User: The target is pyridoxamine 5-phosphate oxidase from Actinomycetes.

Target sequence: MALTLQERQEFLAQPHIGALAVAVGSDRAPLNVPIWYQYSPGGELWVTTGAESRKVRALEGAGRFSLMVQTVEPRVRYVTAEGAVLRIEPATEAMLHEMAARYLPADKVEPYLKFAESLGPQVAVFMRPEQWLSADMGAA

Starting nanobody, numbered sequentially along the chain: QVQLQESGGGLVQAGGSLRLSCAASGNILSSSAAGWYRQAPGKEREFVAAIWKSGTKSYADSVKGRFTISRDNAKNTVYLQMNSLKPEDTAVYYCASATGRYWGQGTQVTVSS

In silico complex, binder last:
């Protein structure tokens, strides 16, 4: 059963692990990888990733991506949001902190941020959801 | 070494039009993603528009429907066509690489009421 727009936005706003999908060429399956993301209902969705990553090259190439999130507990449910890449910008310290704090316990945020410094420059990739797919398949 | 140079700024009356150009050294923009940003006095720099390698375009809400980004691969140039200009569009406009690594020097756009 499809979710309403409000239900889709509220589900996406929770810190699920996202599956990022982005086209990489006509003869290749899409790049499909796990990723952390931030989203507030009605707003932009954004992800952070390495500036020189395969993800960023694919995103610059395609200019569009989809992100799927799901649960199996307490309900079997998924939401996919798709849209054009709005912009790609250098990630700020505040954005990296916000992303880590969304997914990690408070005492693990700073150790993670120190580790992440070794991964090189990071970018934030923004999208405004344009297309949605969703289902709620009931209680597990 | 990447260099980006904007041109086409100036003074224009509200409701008017202006076309900005961004030229790059070498072929950087002809096959690359690029974008436009702007900064008004006392404000943070803000996103205006981007064009991706696929040709997909994106716009800030404040300019959607009035501005058009485009690319001319033969001239290694990216453009911003600005129509229905408002005093709120007054800013220095910057061309940038898609990931924000390289920036031009900026061109002033002033929209009088």
């Amino acid at each position: 059963m499809a979710l309403t727009l409000q239900e889709r936005q509220e589900f996406l706003a929770q810190p699920h692990i996202g599956a990022l999908a982005v086209a990489v060429g006509s003869d290749r399956a899409p790049l499909n990888v796990p990723i952390w993301y931030q989203y507030s209902p009605g707003g932009e969705l954004w992800v952070t990733t390495g500036a020189e990553s395969r993800k960023v090259r694919a995103l610059e190439g395609a200019g569009r991506f989809s992100l799927m999130v799901q649960t199996v507990e307490p309900r079997v449910r998924y939401v996919t949001a798709e849209g054009a890449v709005l912009r790609i910008e250098p990630a700020t310290e505040a954005m990296l902190h916000e992303m880590a704090a969304r997914y990690l316990p408070a005492d693990k945020v700073e150790p993670y941020l120190k580790f992440a410094e070794s991964l090189g420059p990071q970018v934030a990739v923004f999208m405004r959801p344009e297309q949605w797919l969703s289902a709620d398949m009931g209680a597990a | 070494q990447v260099q980006l140079q904007e041109s086409g700024g100036g003074l224009v009356q509200a409701g008017g039009s202006l076309r900005l150009s961004c030229a790059a050294s070498g072929n950087i923009l002809s096959s690359s993603a690029a974008g436009w940003y702007r900064q008004a006095p006392g404000k943070e720099r803000e996103f205006v528009a981007a064009i991706w390698k696929s040709g997909t375009k994106s716009y800030a809400d404040s300019v959607k429907g009035r501005f058009t980004i485009s690319r001319d691969n033969a001239k290694n140039t990216v453009y911003l066509q600005m129509n229905s200009l408002k005093p709120e569009d007054t800013a220095v406009y910057y061309c940038a690489s898609a990931t924000g690594r390289y920036w031009g020097q900026g061109t002033q756009v002033t929209v009088s009421s």

Model: Every structure and effect described here comes from a computed prediction of the interface, not from measurement.

User: What does S54->N + A98->V do to the nanobody?

Model: Predicted affinity falls sharply. In the parent, S54 in CDR2 hydrogen-bonds to the backbone of target G61 and A62, while A98 in CDR3 only grazes target E60 and I88. Larger side chains may fit poorly, but the mutant has no reliable pose to show which is responsible. The starting design remains the parent.

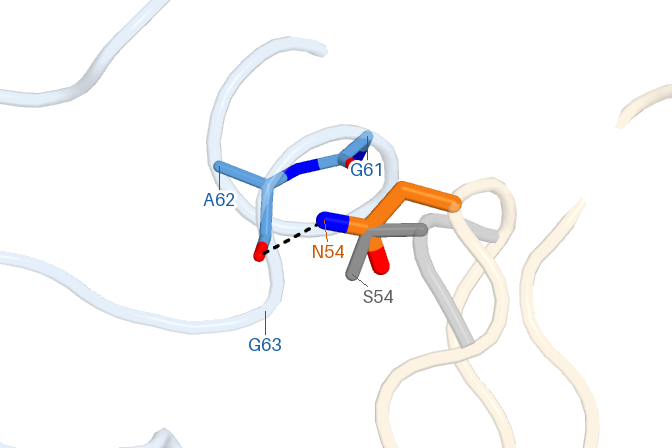
S54->N beside target G61, A62 and G63, with the old side chain gray, the new one orange and target residues blue. Only one of the repeated predictions is pictured each time, with dashes for its possible hydrogen bonds; only those that persist from model to model count as bonds in the text.

User: What about A98->T + G100->S?

Model: This mutant is predicted to bind more tightly. Two CDR3 residues that hardly reached the target each gain a hydroxyl group and a partner. T98 rests against target E60 and hydrogen-bonds to it, and S100 hydrogen-bonds to the backbone of target I88. Either bond could account for the gain, and both substitutions carry forward into the new parent.

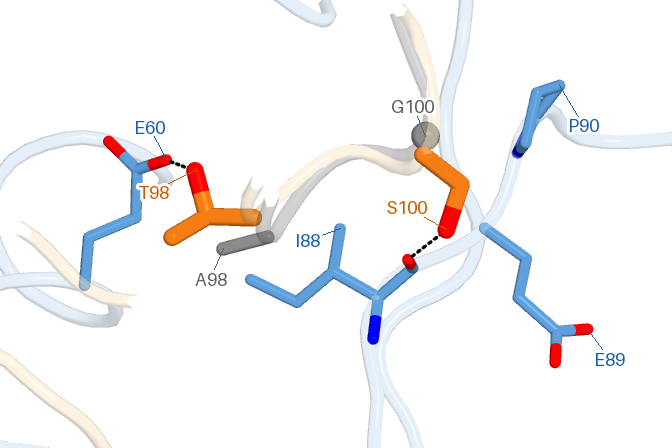
A98->T + G100->S with target E60, I88, E89 and P90.

User: And T56->N + S100->W?

Model: The pair is expected to hurt badly, so the parent stays. Binder T56 lies against target G63, and asparagine trades its methyl-bearing branch for a polar amide. Tryptophan puts a large ring where S100 bonded to the backbone of target I88. Crowding is plausible, though the mutant cannot be placed with confidence.

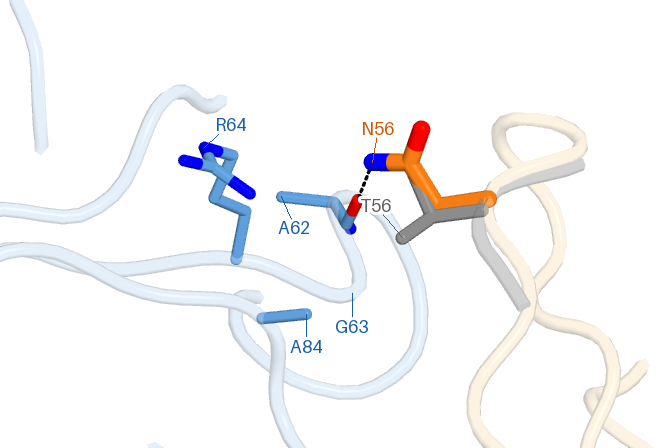
T56->N near target A62, G63, R64 and A84.

User: How does T56->M + T99->Q fare?

Model: It is expected to be a much weaker binder and is dropped. The parent's compact T56 and T99 sit against target G63 and I88, respectively. Longer, flexible side chains may suit those close contacts less well, but no dependable pose confirms that.

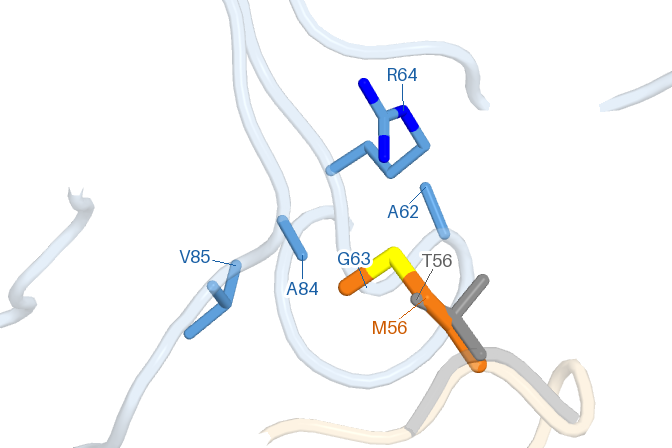
T56->M overlaid on the parent's pose, near target G63, R64 and A84.

User: What happens with W52->L + T98->D?

Model: These substitutions are predicted to weaken binding greatly, and neither is kept. Binder W52 spans target E60, G63, V85, R87 and I88 and hydrogen-bonds to the V85 backbone. Leucine is smaller, and its side chain has no donor. Aspartate at 98 would also bring a negative charge near target E60. Both explanations are inferences, as the mutant's placement is uncertain.

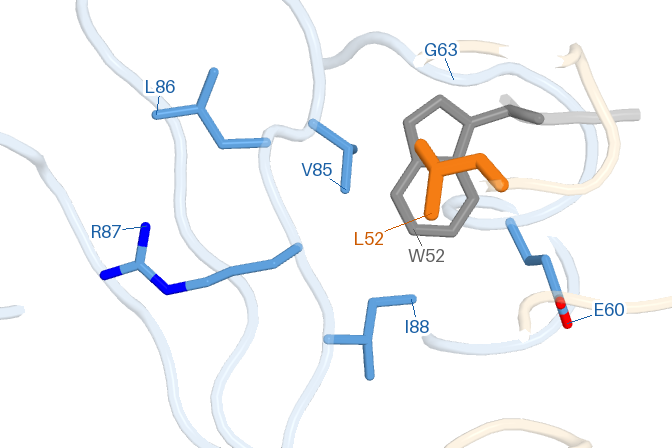
W52->L among target E60, G63, V85, R87 and I88.

User: And S58->D + T98->S?

Model: Predicted affinity drops steeply, leaving the parent in place. Binder S58 hydrogen-bonds to the backbone of target V85 and L86. Aspartate adds charge and cannot donate as a hydroxyl does, which may disrupt that arrangement. Serine at 98 looks milder, but without a trustworthy pose or a separate test its share is unknown.

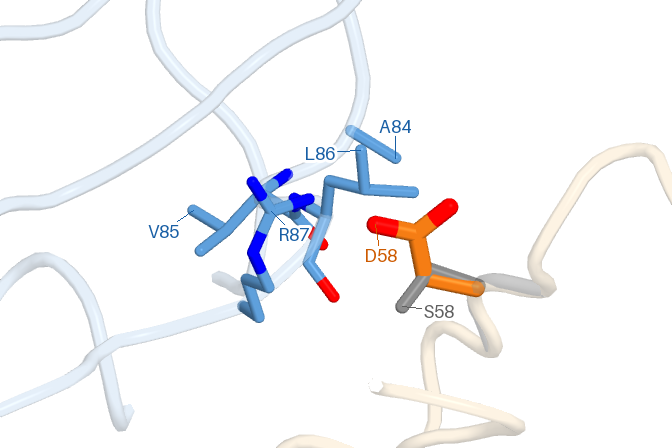
S58->D overlaid on the parent's pose, beside target A84, V85, L86 and R87.

User: What does W52->L + K57->T do?

Model: The mutant is predicted to bind far more weakly and is set aside. L52 retains only target E60 and I88 from the tryptophan's broad footprint, and T57 loses the lysine's faint contact with target A84. The nanobody also shifts: its F47 leaves target L86, and its K53 loses a backbone hydrogen bond to target E60 and packing against G61. This suggests that W52 seats the surrounding interface, although its effect is not isolated.

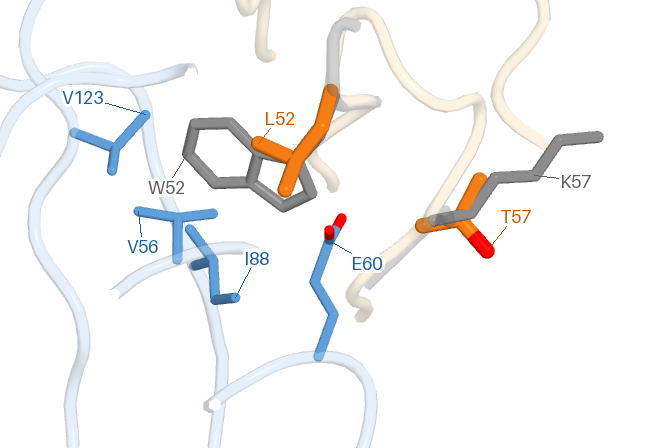
W52->L + K57->T with the parent overlaid on the mutant's pose, near target V56, E60, I88 and V123.

User: How about K53->T + S58->Y?

Model: A much weaker binder is expected, so neither is retained. Besides its backbone bond, binder K53 lies along target E60 and G61, which a shorter threonine may cover less well. Tyrosine has a hydroxyl, but probably holds it too far out to replace that of S58 at target V85 and L86. The new contacts cannot be assigned reliably.

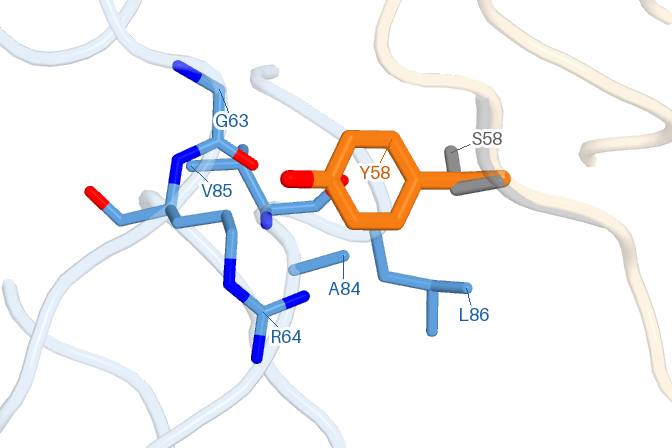
S58->Y overlaid on the parent's pose, near target R64, A84, V85 and L86.

User: And T56->D + S58->G?

Model: This combination is expected to hurt severely, and the parent is unchanged. Glycine removes the side chain that meets target V85 and L86, while aspartate puts a charge where threonine touched target G63. Either could loosen CDR2, but no convincing pose emerges.

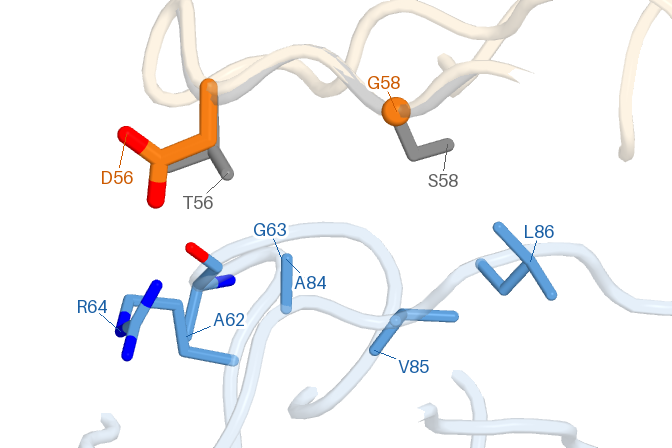
T56->D + S58->G overlaid on the parent's pose, by target G63, V85 and L86.

User: What comes of T98->V + T99->V?

Model: Predicted affinity falls a long way, so both threonines stay. Valine has nearly the same shape, with a methyl replacing the hydroxyl. V98 touches target I88 and gives up the hydrogen bond to target E60, while V99 extends its packing from target I88 to V56 and E60 as well. The added nonpolar contact apparently cannot make up for leaving that carboxylate without its partner.

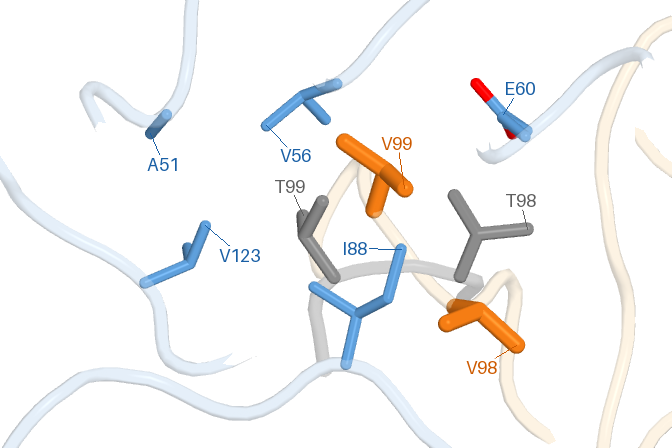
T98->V + T99->V with target V56, E60, I88 and V123.

User: What about S58->T + T99->E?

Model: The mutant is predicted to bind much more weakly and is discarded. Threonine keeps the hydroxyl at 58, but its methyl may crowd target V85 and L86. Glutamate at 99 would place a charge by the target's nonpolar I88 and acidic E60. With the pose unresolved, the cause stays open.

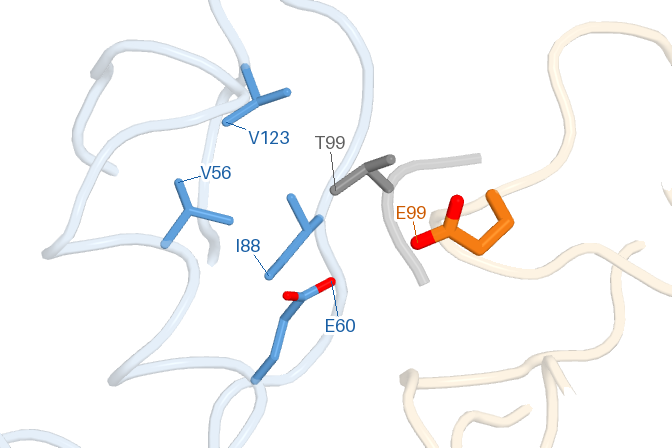
T99->E overlaid on the parent's pose, near target V56, E60, I88 and V123.

User: And A33->T + T98->G?

Model: Predicted affinity rises. G98 loses the hydrogen bond to target E60, but T33 in CDR1 now bonds to and presses against that glutamate, which alanine scarcely reached. Binder T99 also gains contact with it. Target E60 thus seems to need a partner that can come from either loop, and glycine may make room for the exchange. This mutant becomes the parent.

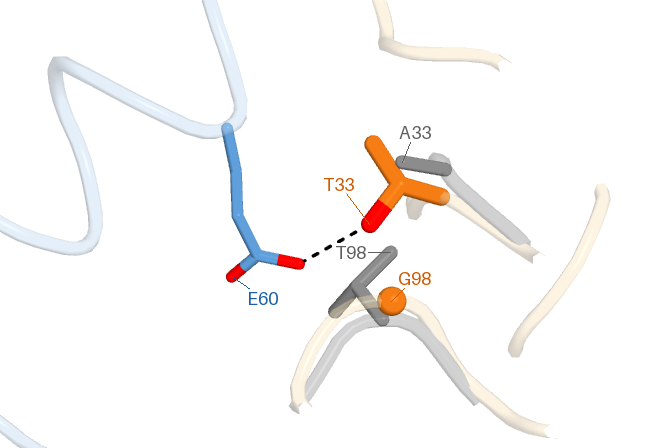
A33->T + T98->G around target E60.

User: How does T56->W + S100->D compare?

Model: It is expected to be a far weaker binder than the new parent and is not kept. Tryptophan may be too bulky where T56 meets target G63, and aspartate may not reproduce the bond from S100 to the backbone of target I88. The modelled placement is too uncertain to tell.

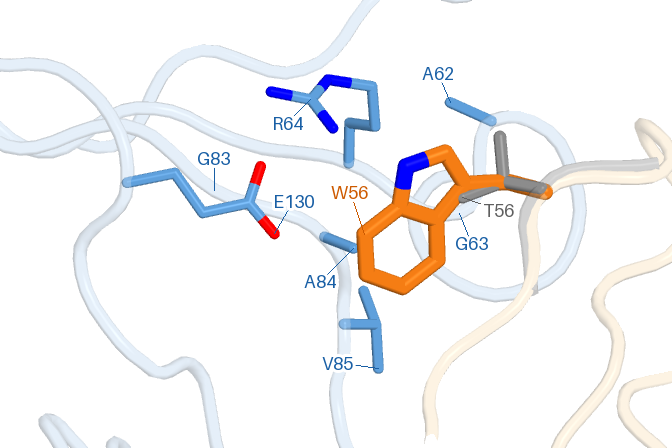
T56->W overlaid on the parent's pose, near target G63, R64, A84 and E130.

User: What does S54->M + T99->Y do?

Model: Together they are predicted to weaken binding greatly, so the parent stands. Methionine removes a small polar side chain beside target G61 and A62, and tyrosine brings a large ring where T99 fits against target E60 and I88. Both sites may be short of space, though there is no firm pose to check.

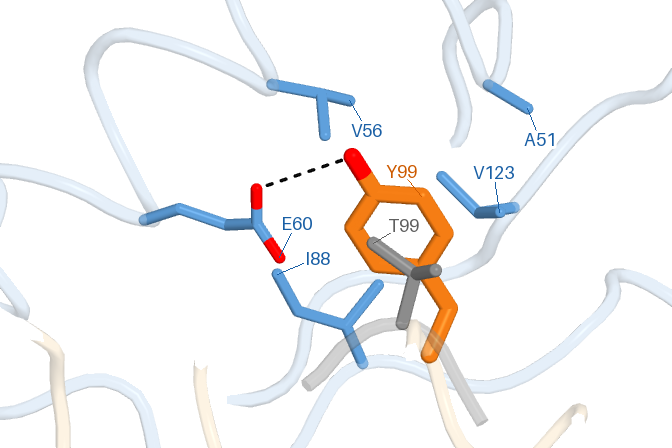
T99->Y near target A51, V56, E60, I88 and V123.

User: And T56->F + Y59->G?

Model: Predicted affinity falls heavily, and neither carries forward. Phenylalanine adds bulk beside target G63. Binder Y59 only brushes target L86 and R128, so glycine there might act by destabilizing the nanobody's own strand. No reliable pose distinguishes these possibilities.

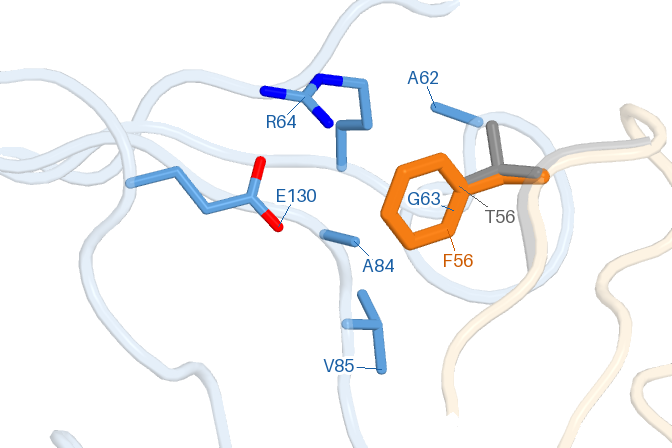
T56->F overlaid on the parent's pose, near target G63, R64, A84 and E130.

User: Which design is best overall, and what does this target want from a binder?

Model: The design predicted to bind most tightly carries A33->T + A98->G + G100->S relative to the start.

Its sequence: QVQLQESGGGLVQAGGSLRLSCAASGNILSSSTAGWYRQAPGKEREFVAAIWKSGTKSYADSVKGRFTISRDNAKNTVYLQMNSLKPEDTAVYYCASGTSRYWGQGTQVTVSS

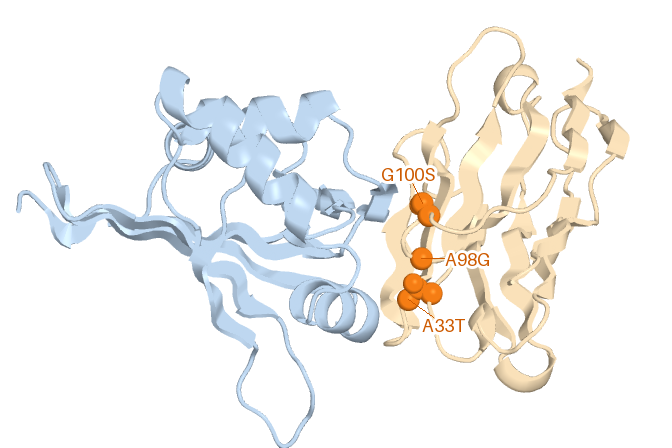
The whole final complex, with the target pale blue, the binder pale orange and side chains that differ from the start as orange spheres.

The predictions favor a CDR2 that fits closely against the target's backbone: a broad aromatic W52, backbone bonds from K53 and S54, a compact T56 and a small hydroxyl at S58. They also favor a hydrogen-bond donor for target E60, here T33 alongside G98, with T99 against target E60 and I88 and S100 bonding to the I88 backbone.

Around this core, binder Y37 hydrogen-bonds to target E89 and binder F47 covers target L86 and R87. Binder D61 and R101 form salt bridges with target R128 and E52, respectively. None of these four positions is tested by substitution.

The predictions disfavor shrinking W52, replacing S58, adding bulk at binder positions 54, 56, 99 or 100, placing acidic side chains near target E60, and trading its polar partner for nonpolar packing. Because the substitutions come in pairs, each single-position preference remains an inference.